A nanobody against an ABM domain, swap by swap

The surface this nanobody covers combines a helix face, neighboring strands and a proline-containing loop. It belongs to an ABM domain-containing protein from a Solirubrobacterales bacterium.

Target: MAVGLRIKFEGGTQEQYDALHSHMGVDQNPPQGLIFHSAGPIEGGWGVIDFWQSREAFDRFVQSRLQPALQELGDRTMQTPPDVREFPVHNITKP

Starting nanobody: QVQLVESGGGSVQAGGSLRLSCAASGYTSSISSMAWFRQAPGKGDERVAVINVLFGITNYADSVKGRFTISQDNAKNTVYLQMNSLKPEDTALYYCASKSMTSPDGTYKNWGQGTQVTVSS

The two are predicted to dock like this:
């Protein structure tokens, strides 16, 4: 089942996000199962809204690509534990 | 539902070390973060360490930073609190709590019963 994820990085900045995003090469090599990725500033930090074909696909991306990138980047990327909220995707309408 | 069980508490002399464990069972795939809290006599609760179990990112209270380390073993659904250079003021009931990814209010909904840590001078 497709899932939506709302992720908030308290205190996160564009610079921290850009370092992480470019390090992983997501634009050049999109993860299997990613439907849509969006990111931008929100009150108090940085926000990400994702849609994935399954929770398992998101978990694989986190384990294989995101966690190693966080380790390698250290202080150059997100420093606080994010708030992660999941919801089941009932419907997607595309233009 | 998620159940949390702590272990590893005990008595130790100042400067010593202890390692606490918090084992999670039940619907553990819903857990987004886990935290260790402590309550000393006559004091309110203090969150001493937190880990986002998905990303592995951690945070610590200033009172324990550099001495305590939170970590996880996803294969065992367990988080740990390694407590080094213990001081008498670390004496408290230590307990773990978890947040759910599906909870709308972002609060800790699951709490363990706690394990006592006593640090003698």
């Amino acid at each position: 089942m497709a899932v939506g994820l709302r992720i908030k990085f308290e205190g996160g900045t564009q610079e921290q996000y850009d370092a992480l995003h470019s390090h992983m090469g997501v634009d050049q090599n999109p993860p299997q199962g990613l439907i849509f990725h969006s990111a931008g500033p929100i009150e108090g930090g940085w926000g990400v809204i994702d849609f994935w074909q399954s929770r398992e696909a998101f978990d694989r991306f986190v384990q294989s690509r995101l966690q190693p990138a966080l380790q390698e980047l250290g202080d150059r990327t997100m420093q606080t534990p994010p708030d992660v909220r999941e919801f089941p995707v009932h419907n997607i309408t595309k233009p | 539902q998620v159940q949390l069980v702590e272990s590893g508490g005990g008595s130790v002399q100042a400067g010593g070390s202890l390692r606490l464990s918090c084992a999670a069972s039940g619907y553990t795939s819903s857990i987004s973060s886990m935290a260790w809290f402590r309550q000393a006599p006559g004091k309110g609760d203090e969150r001493v360490a937190v880990i986002n179990v998905l990303f592995g990112i951690t945070n610590y209270a200033d009172s324990v930073k550099g001495r305590f380390t939170i970590s996880q073993d996803n294969a065992k659904n367990t988080v740990y609190l390694q407590m080094n250079s213990l001081k008498p003021e670390d004496t408290a009931l230590y307990y773990c709590a978890s947040k759910s990814m599906t909870s709308p209010d972002g609060t800790y909904k699951n709490w363990g019963q706690g394990t006592q840590v006593t640090v003698s001078s």

All structures and outcomes here come from computation, not measurement. Each candidate is made from, and compared with, the incumbent, the best design so far. Numbering runs sequentially along each chain rather than following an antibody scheme. Residues belong to the binder unless marked as the target's.

1. Problem: True or false: p.Ser32Tyr, p.Thr58Leu and p.Gly106Asp are predicted to favor binding. Ser32 (CDR1) grazes target Val84, Thr58 (CDR2) target Gln79 and Pro81, and Gly106 (CDR3) target Arg85. Solution: False; predicted binding is about the same, so the incumbent stays. Tyr32 hydrogen-bonds to target Asp83 and Lys99 forms a salt bridge with it, but Asp106 brings negative charge close to that same acid. These effects may cancel.

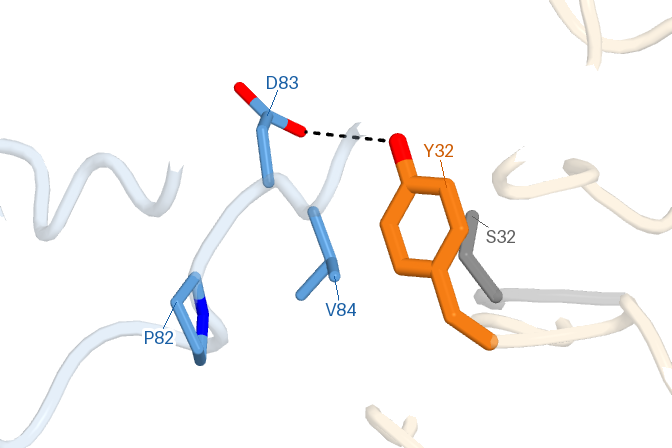
p.Ser32Tyr beside target Pro82, Asp83 and Val84, with the old side chain gray, the new one orange and the target blue. Throughout, dashed lines are the polar contacts of just the one model drawn; the text goes by what most predictions agree on, which may be fewer bonds.

2. Problem: Evaluate the predicted effect of p.Leu54Phe, p.Ile57Phe and p.Met101Leu on affinity. In CDR2, Leu54 touches target Gln67 and Val84, and Ile57 lies against target Leu70 and Thr80 through Pro82. In CDR3, Met101 contacts target Arg55 and Glu86. Solution: Predicted affinity falls sharply, and no reliable complex emerges. The added rings may crowd CDR2.

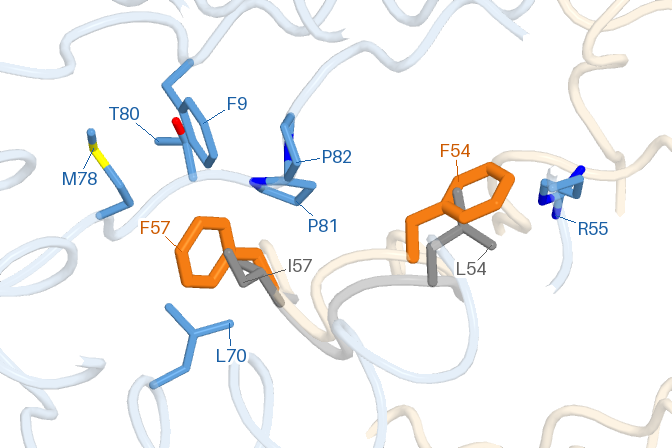
p.Ile57Phe and p.Leu54Phe overlaid on the incumbent's pose, near target Arg55, Leu70 and Pro81.

3. Problem: What is the expected outcome of p.Ser29Thr and p.Phe55Val? Ser29 (CDR1) shares a backbone hydrogen bond with target Arg55. Phe55 (CDR2) nestles among target Ile7, Phe9, Leu66, Leu70 and Pro82. Solution: Predicted binding is much diminished, with no dependable pose. Valine may be too short for this hydrophobic pocket, though Thr29 could contribute.

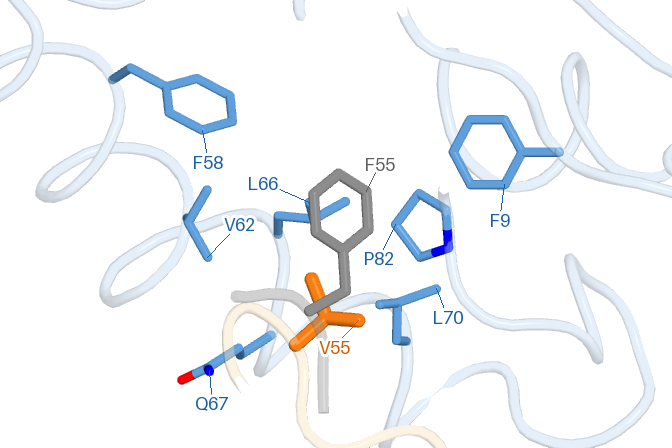
p.Phe55Val among target Phe9, Leu66, Leu70 and Pro82.

4. Problem: Predicted gain, loss or no change from p.Ser32Leu, p.Ser103Asn and p.Gly106Asn? Ser32 brushes target Val84, and the two CDR3 residues brush target Arg85. Solution: A large predicted loss, leaving the binder's placement uncertain. Such faint original contacts do not explain it.

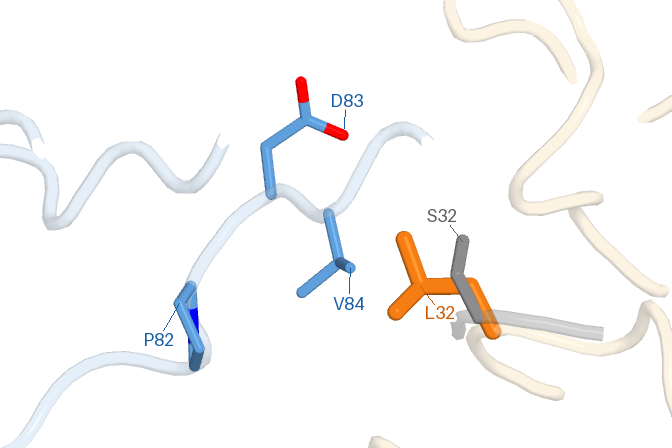
p.Ser32Leu beside target Asp83 and Val84.

5. Problem: Is predicted binding lower or higher after p.Asn52Ser and p.Ser103Asp? Asn52 (CDR2) rests on target Pro81 and Pro82, hydrogen-bonding to the latter's backbone. Ser103 skims target Arg85. Solution: Higher in the model, making this the incumbent. Ser52 keeps only target Pro81, Ile57 trades target Pro82 for Met78, and Met101 reaches target Val84. The smaller serine may let the loops settle, or Asp103 may suit the nearby arginine, although it still makes little contact.

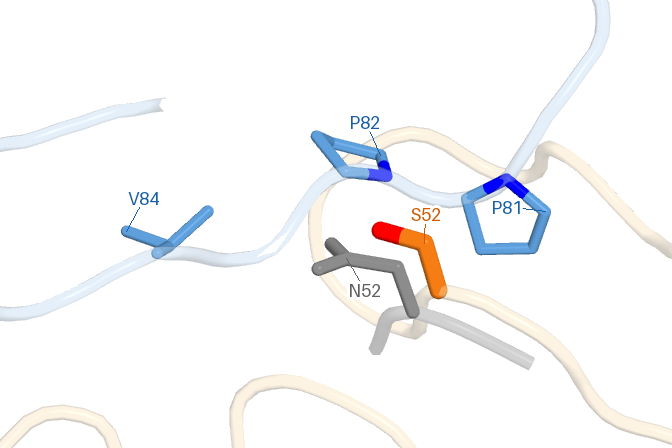
p.Asn52Ser beside target Pro81, Pro82 and Val84.

6. Problem: True or false: p.Leu54Glu, p.Asp103Ala and p.Asp105Leu are predicted to favor binding. Leu54 meets target Val84 and shares a backbone hydrogen bond with target Gln67. Both aspartates graze target Arg85. Solution: False; they strongly disfavor predicted binding, and no pose is trustworthy. A charge in place of leucine may suit these largely nonpolar surroundings poorly.

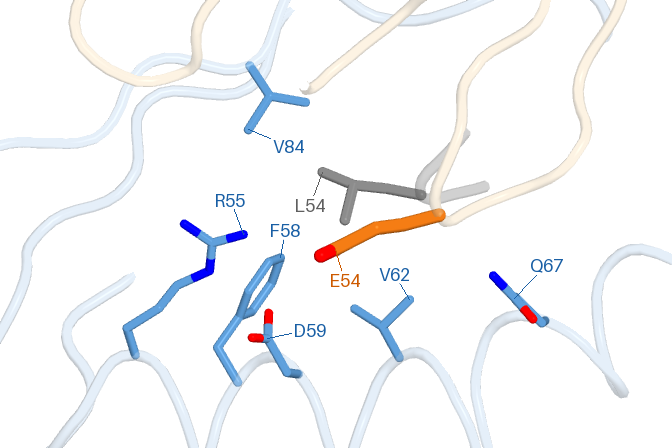
p.Leu54Glu overlaid on the incumbent's pose, near target Phe58, Val62 and Gln67.

7. Problem: Evaluate the predicted effect of p.Phe55Val, p.Thr102Tyr and p.Gly106Tyr. Phe55 fills the pocket, Thr102 (CDR3) skims target Glu86, and Gly106 skims target Asp83 and Arg85. Solution: Predicted affinity drops steeply, without a credible complex. Valine again looks undersized, but the tyrosines could also crowd CDR3.

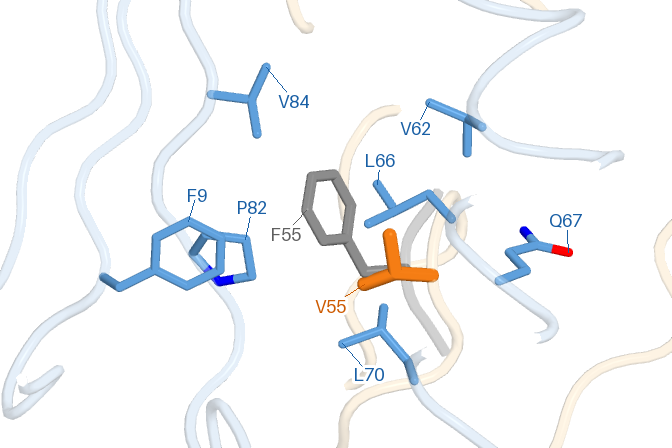
p.Phe55Val overlaid on the incumbent's pose, among target Phe9, Leu66 and Leu70.

8. Problem: What is the expected outcome of p.Ser32Tyr, p.Phe55Leu, p.Pro104Gln and p.Gly106Asp? Ser32 and Gly106 make glancing contacts, Phe55 occupies the pocket, and Pro104 (CDR3) has a backbone hydrogen bond with target Arg85. Solution: Binding is predicted to improve, and all four swaps carry forward. Leu55 retains the pocket except target Ile7, Leu54 gains target Phe58 and Val62, and Gln104 keeps the backbone bond. Tyr32 and Lys99 engage target Asp83, while Asp106, despite lying near that acid, now forms salt bridges with target Lys8 and Arg85. Candidate 1 has Tyr32 and Asp106 without a predicted gain, so their context probably matters.

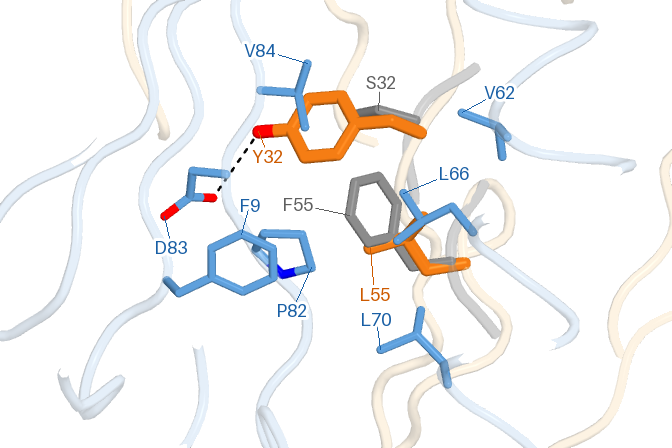
p.Phe55Leu and p.Ser32Tyr with target Phe9, Leu66, Leu70 and Asp83.

9. Problem: Predicted gain, loss or no change from p.Tyr32Glu, p.Leu55Gly, p.Asp103Ser and p.Asp105Thr? Tyr32 hydrogen-bonds to target Asp83, Leu55 sits in the pocket, and the aspartates brush target Arg85. Solution: A large predicted loss. Glycine all but vacates the pocket. Glu32 bonds to the backbone of target Val84 but puts like charge beside target Asp83, and the Lys99 salt bridge disappears. Lost packing and repulsion are both plausible causes.

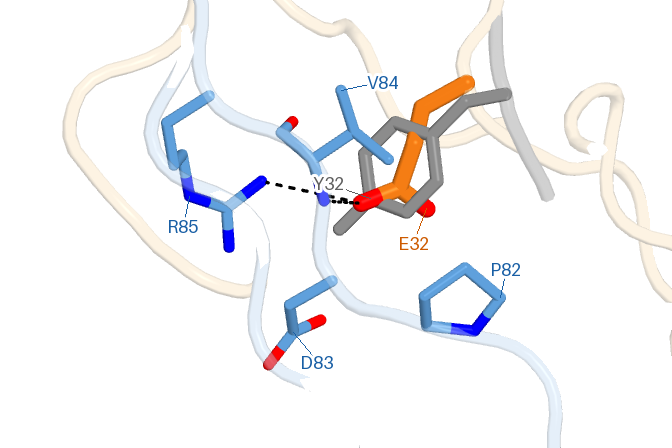
p.Tyr32Glu beside target Asp83, Val84 and Arg85.

10. Problem: Is predicted binding lower or higher after p.Ser29Glu, p.Tyr32Leu, p.Ser52Phe and p.Asp106Tyr? The old residues contact target Arg55, Asp83, Pro81 and the Lys8–Arg85 pair, respectively. Solution: Much lower in the model, which cannot place the binder reliably. Leucine lacks Tyr32's hydroxyl and tyrosine lacks Asp106's charge, so lost polar pairings may contribute.

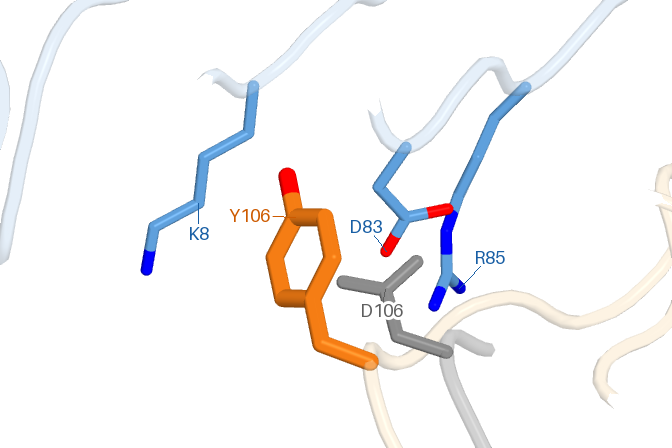
p.Asp106Tyr near target Lys8, Asp83 and Arg85.

11. Problem: True or false: p.Tyr32Pro, p.Thr58Ala and p.Gln104Met are predicted to favor binding. Tyr32 covers target Asp83 and Val84, Thr58 grazes the target loop, and Gln104 has its backbone bond with target Arg85. Solution: False; predicted binding is far weaker and the pose uncertain. Proline cannot replace tyrosine's hydrogen bond and may distort CDR1.

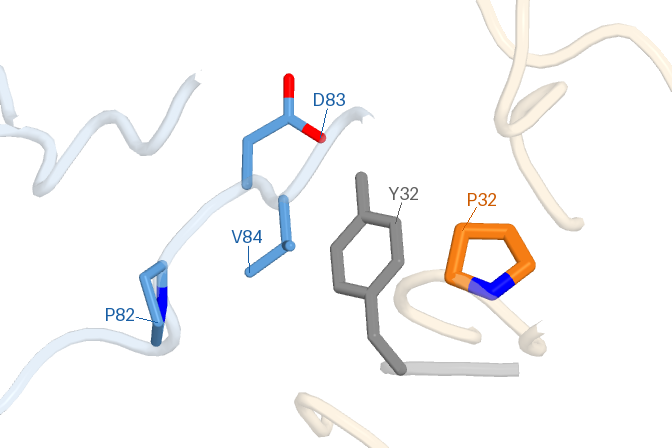
p.Tyr32Pro beside target Pro82, Asp83 and Val84.

12. Problem: Evaluate the predicted effect of p.Lys99His and p.Ser100Thr, both in CDR3. Lys99 pairs with target Asp83, and Ser100 skims target Val84. Solution: Predicted affinity decreases greatly. His99 makes no lasting contact, Thr100 stays marginal, and Asp106 no longer rests on target Asp83. Shorter and mostly neutral, histidine probably cannot offset the neighboring acids as lysine does.

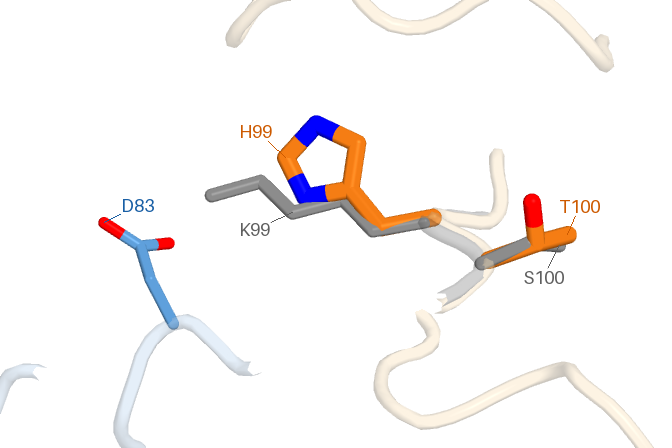
p.Ser100Thr and p.Lys99His near target Asp83.

13. Problem: What is the expected outcome of p.Thr102Ser and p.Gln104Tyr? Thr102 now leans on target Glu86, and Gln104 has the backbone bond with target Arg85. Solution: Binding is predicted to weaken. Both contacts fade and Asp106 loses its bridge to target Arg85, although Ser30 gains a hydrogen bond to target Glu86. CDR3 seems to sit less snugly along the strand.

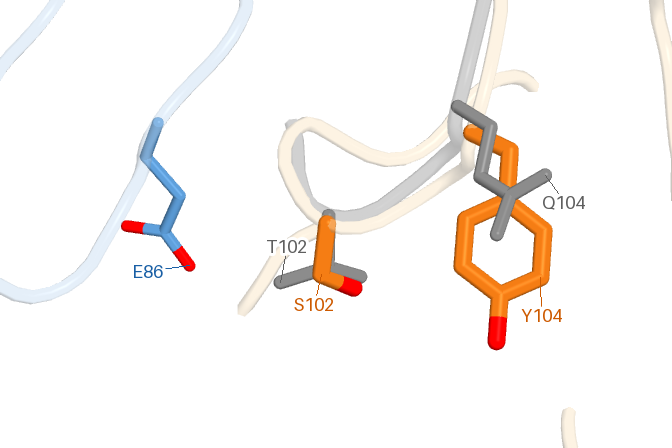
p.Gln104Tyr and p.Thr102Ser near target Glu86.

14. Problem: Predicted gain, loss or no change from p.Ile57Phe, p.Met101Leu and p.Asp105Tyr? Ile57 lies against target Leu70 and Gln79 through Pro81, Met101 spans target Arg55, Val84 and Glu86, and Asp105 brushes target Arg85. Solution: A large predicted loss, with no convincing pose. Phe57 and Leu101 also appear together in candidate 2, suggesting that at least one fits poorly.

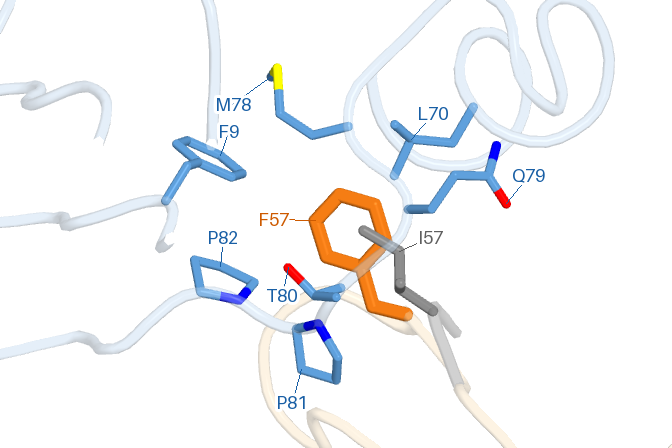
p.Ile57Phe near target Leu70, Gln79, Thr80 and Pro81.

15. Problem: Is predicted binding lower or higher after p.Ile57Leu, p.Thr58Leu and p.Asn59Asp? Ile57 sits between target Leu70 and the loop, Thr58 grazes that loop, and Asn59 (CDR2) rests on target Pro81. Solution: Higher in the model, so this becomes the incumbent. All three positions keep the same partners, leaving the gain unexplained by contacts.

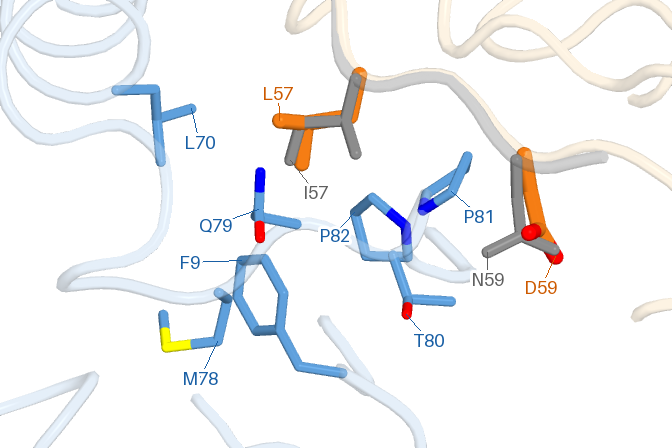
p.Ile57Leu and p.Asn59Asp near target Leu70, Thr80 and Pro81.

16. Problem: True or false: p.Tyr32Leu, p.Ser52Asp, p.Asp59Tyr and p.Asp103Glu are predicted to favor binding. Tyr32 bonds to target Asp83, Ser52 and Asp59 touch target Pro81, and Asp103 skims target Arg85. Solution: False; predicted binding suffers badly, and no reliable complex forms. Losing tyrosine's hydrogen bond or pressing a charge against the proline could be responsible.

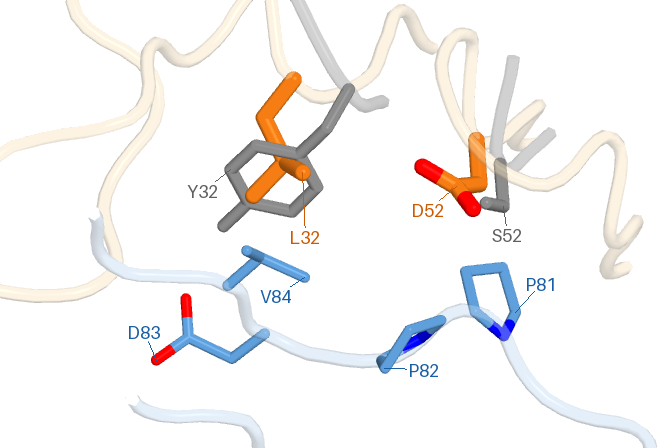
p.Tyr32Leu and p.Ser52Asp along target Pro81 through Val84.

17. Problem: Evaluate the predicted effect of p.Ser29Ile, p.Ser52Gly and p.Asp105Pro. Ser29 has its backbone bond with target Arg55, Ser52 meets target Pro81, and Asp105 grazes target Arg85. Solution: Predicted affinity falls sharply, with the pose unresolved. Glycine loosens a backbone and proline constrains it, so the loops may change shape.

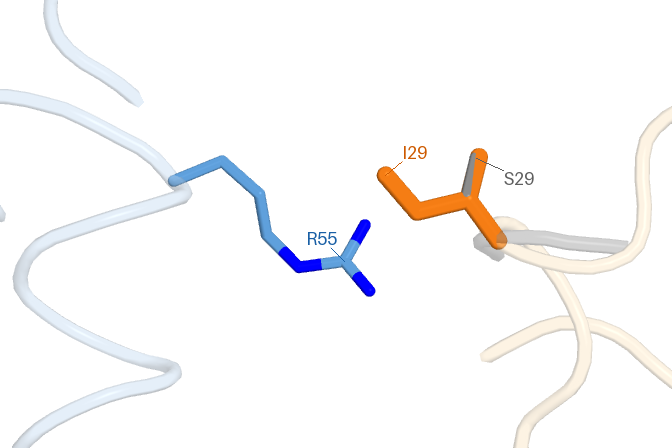
p.Ser29Ile overlaid on the incumbent's pose, beside target Arg55.

18. Problem: What is the expected outcome of p.Met101Lys and p.Thr102Arg? Met101 lies across target Arg55, Val84 and Glu86, pairing backbones with the last. Thr102 also leans on target Glu86. Solution: Binding is expected to be much weaker. Lys101 keeps the backbone bond but brings positive charge to target Arg55, while Arg102 hardly reaches target Glu86. Ser29 loses target Arg55 and Leu55 loses target Phe9, perhaps because repulsion shifts the binder.

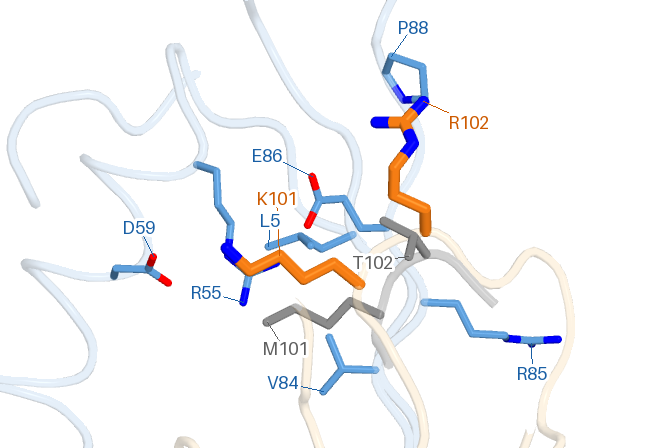
p.Met101Lys and p.Thr102Arg near target Arg55, Val84 and Glu86.

19. Problem: Predicted gain, loss or no change from p.Tyr32His, p.Leu54Phe, p.Leu57Gln and p.Leu58Val? Tyr32 bonds to target Asp83, Leu54 meets target Phe58, Val62 and Gln67, Leu57 touches target Leu70 and the loop, and Leu58 skims that loop. Solution: A large predicted loss, without a dependable pose. Phe54 may be too bulky and Gln57 too polar, but neither is tested alone.

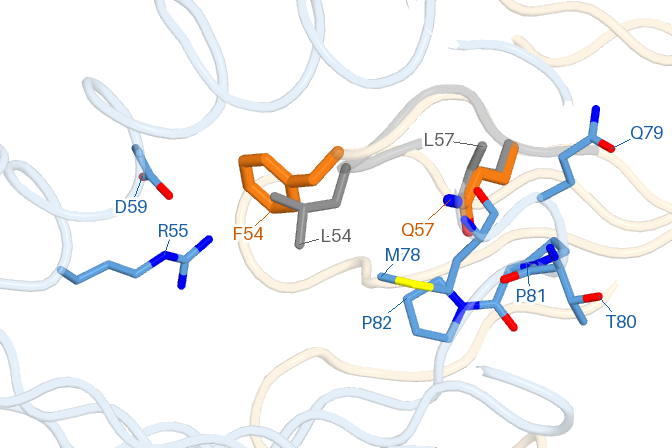
p.Leu54Phe and p.Leu57Gln overlaid on the incumbent's pose, near target Arg55, Thr80 and Pro81.

The best design overall is candidate 15, which includes the swaps of candidates 5 and 8. Its modelled interface is confident, and its predicted binding is far better than the starting nanobody's.

Final sequence: QVQLVESGGGSVQAGGSLRLSCAASGYTSSIYSMAWFRQAPGKGDERVAVISVLLGLLDYADSVKGRFTISQDNAKNTVYLQMNSLKPEDTALYYCASKSMTDQDDTYKNWGQGTQVTVSS

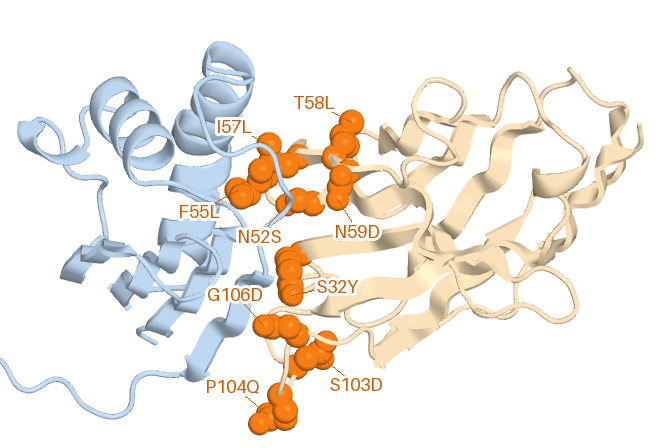
The final complex, with the target pale blue, the binder pale orange and side chains that differ from the start as orange spheres.

What does this target want? Every candidate changes several residues, so preferences at single positions are inferences. In CDR2, the predictions favor leucines: Leu55 in the pocket of target Phe9, Leu66, Leu70 and Pro82, Leu54 against target Phe58 and Val62, and Leu57 between target Leu70 and the loop. Small Ser52 and Asp59 sit against target Pro81.

Along the strand, they favor Tyr32 and positive Lys99 for target Asp83, and negative Asp106 for target Lys8. Uncharged Met101 and Thr102 meet target Glu86, with backbone hydrogen bonds from Met101 to that residue and from Gln104 to target Arg85. Ser29 and Ser30 hold target Arg55.

The predictions disfavor designs with valine or glycine at binder position 55, phenylalanine at 54 or 57, an acid at 32 or 54, histidine at 99, or positive charge at 101 beside target Arg55.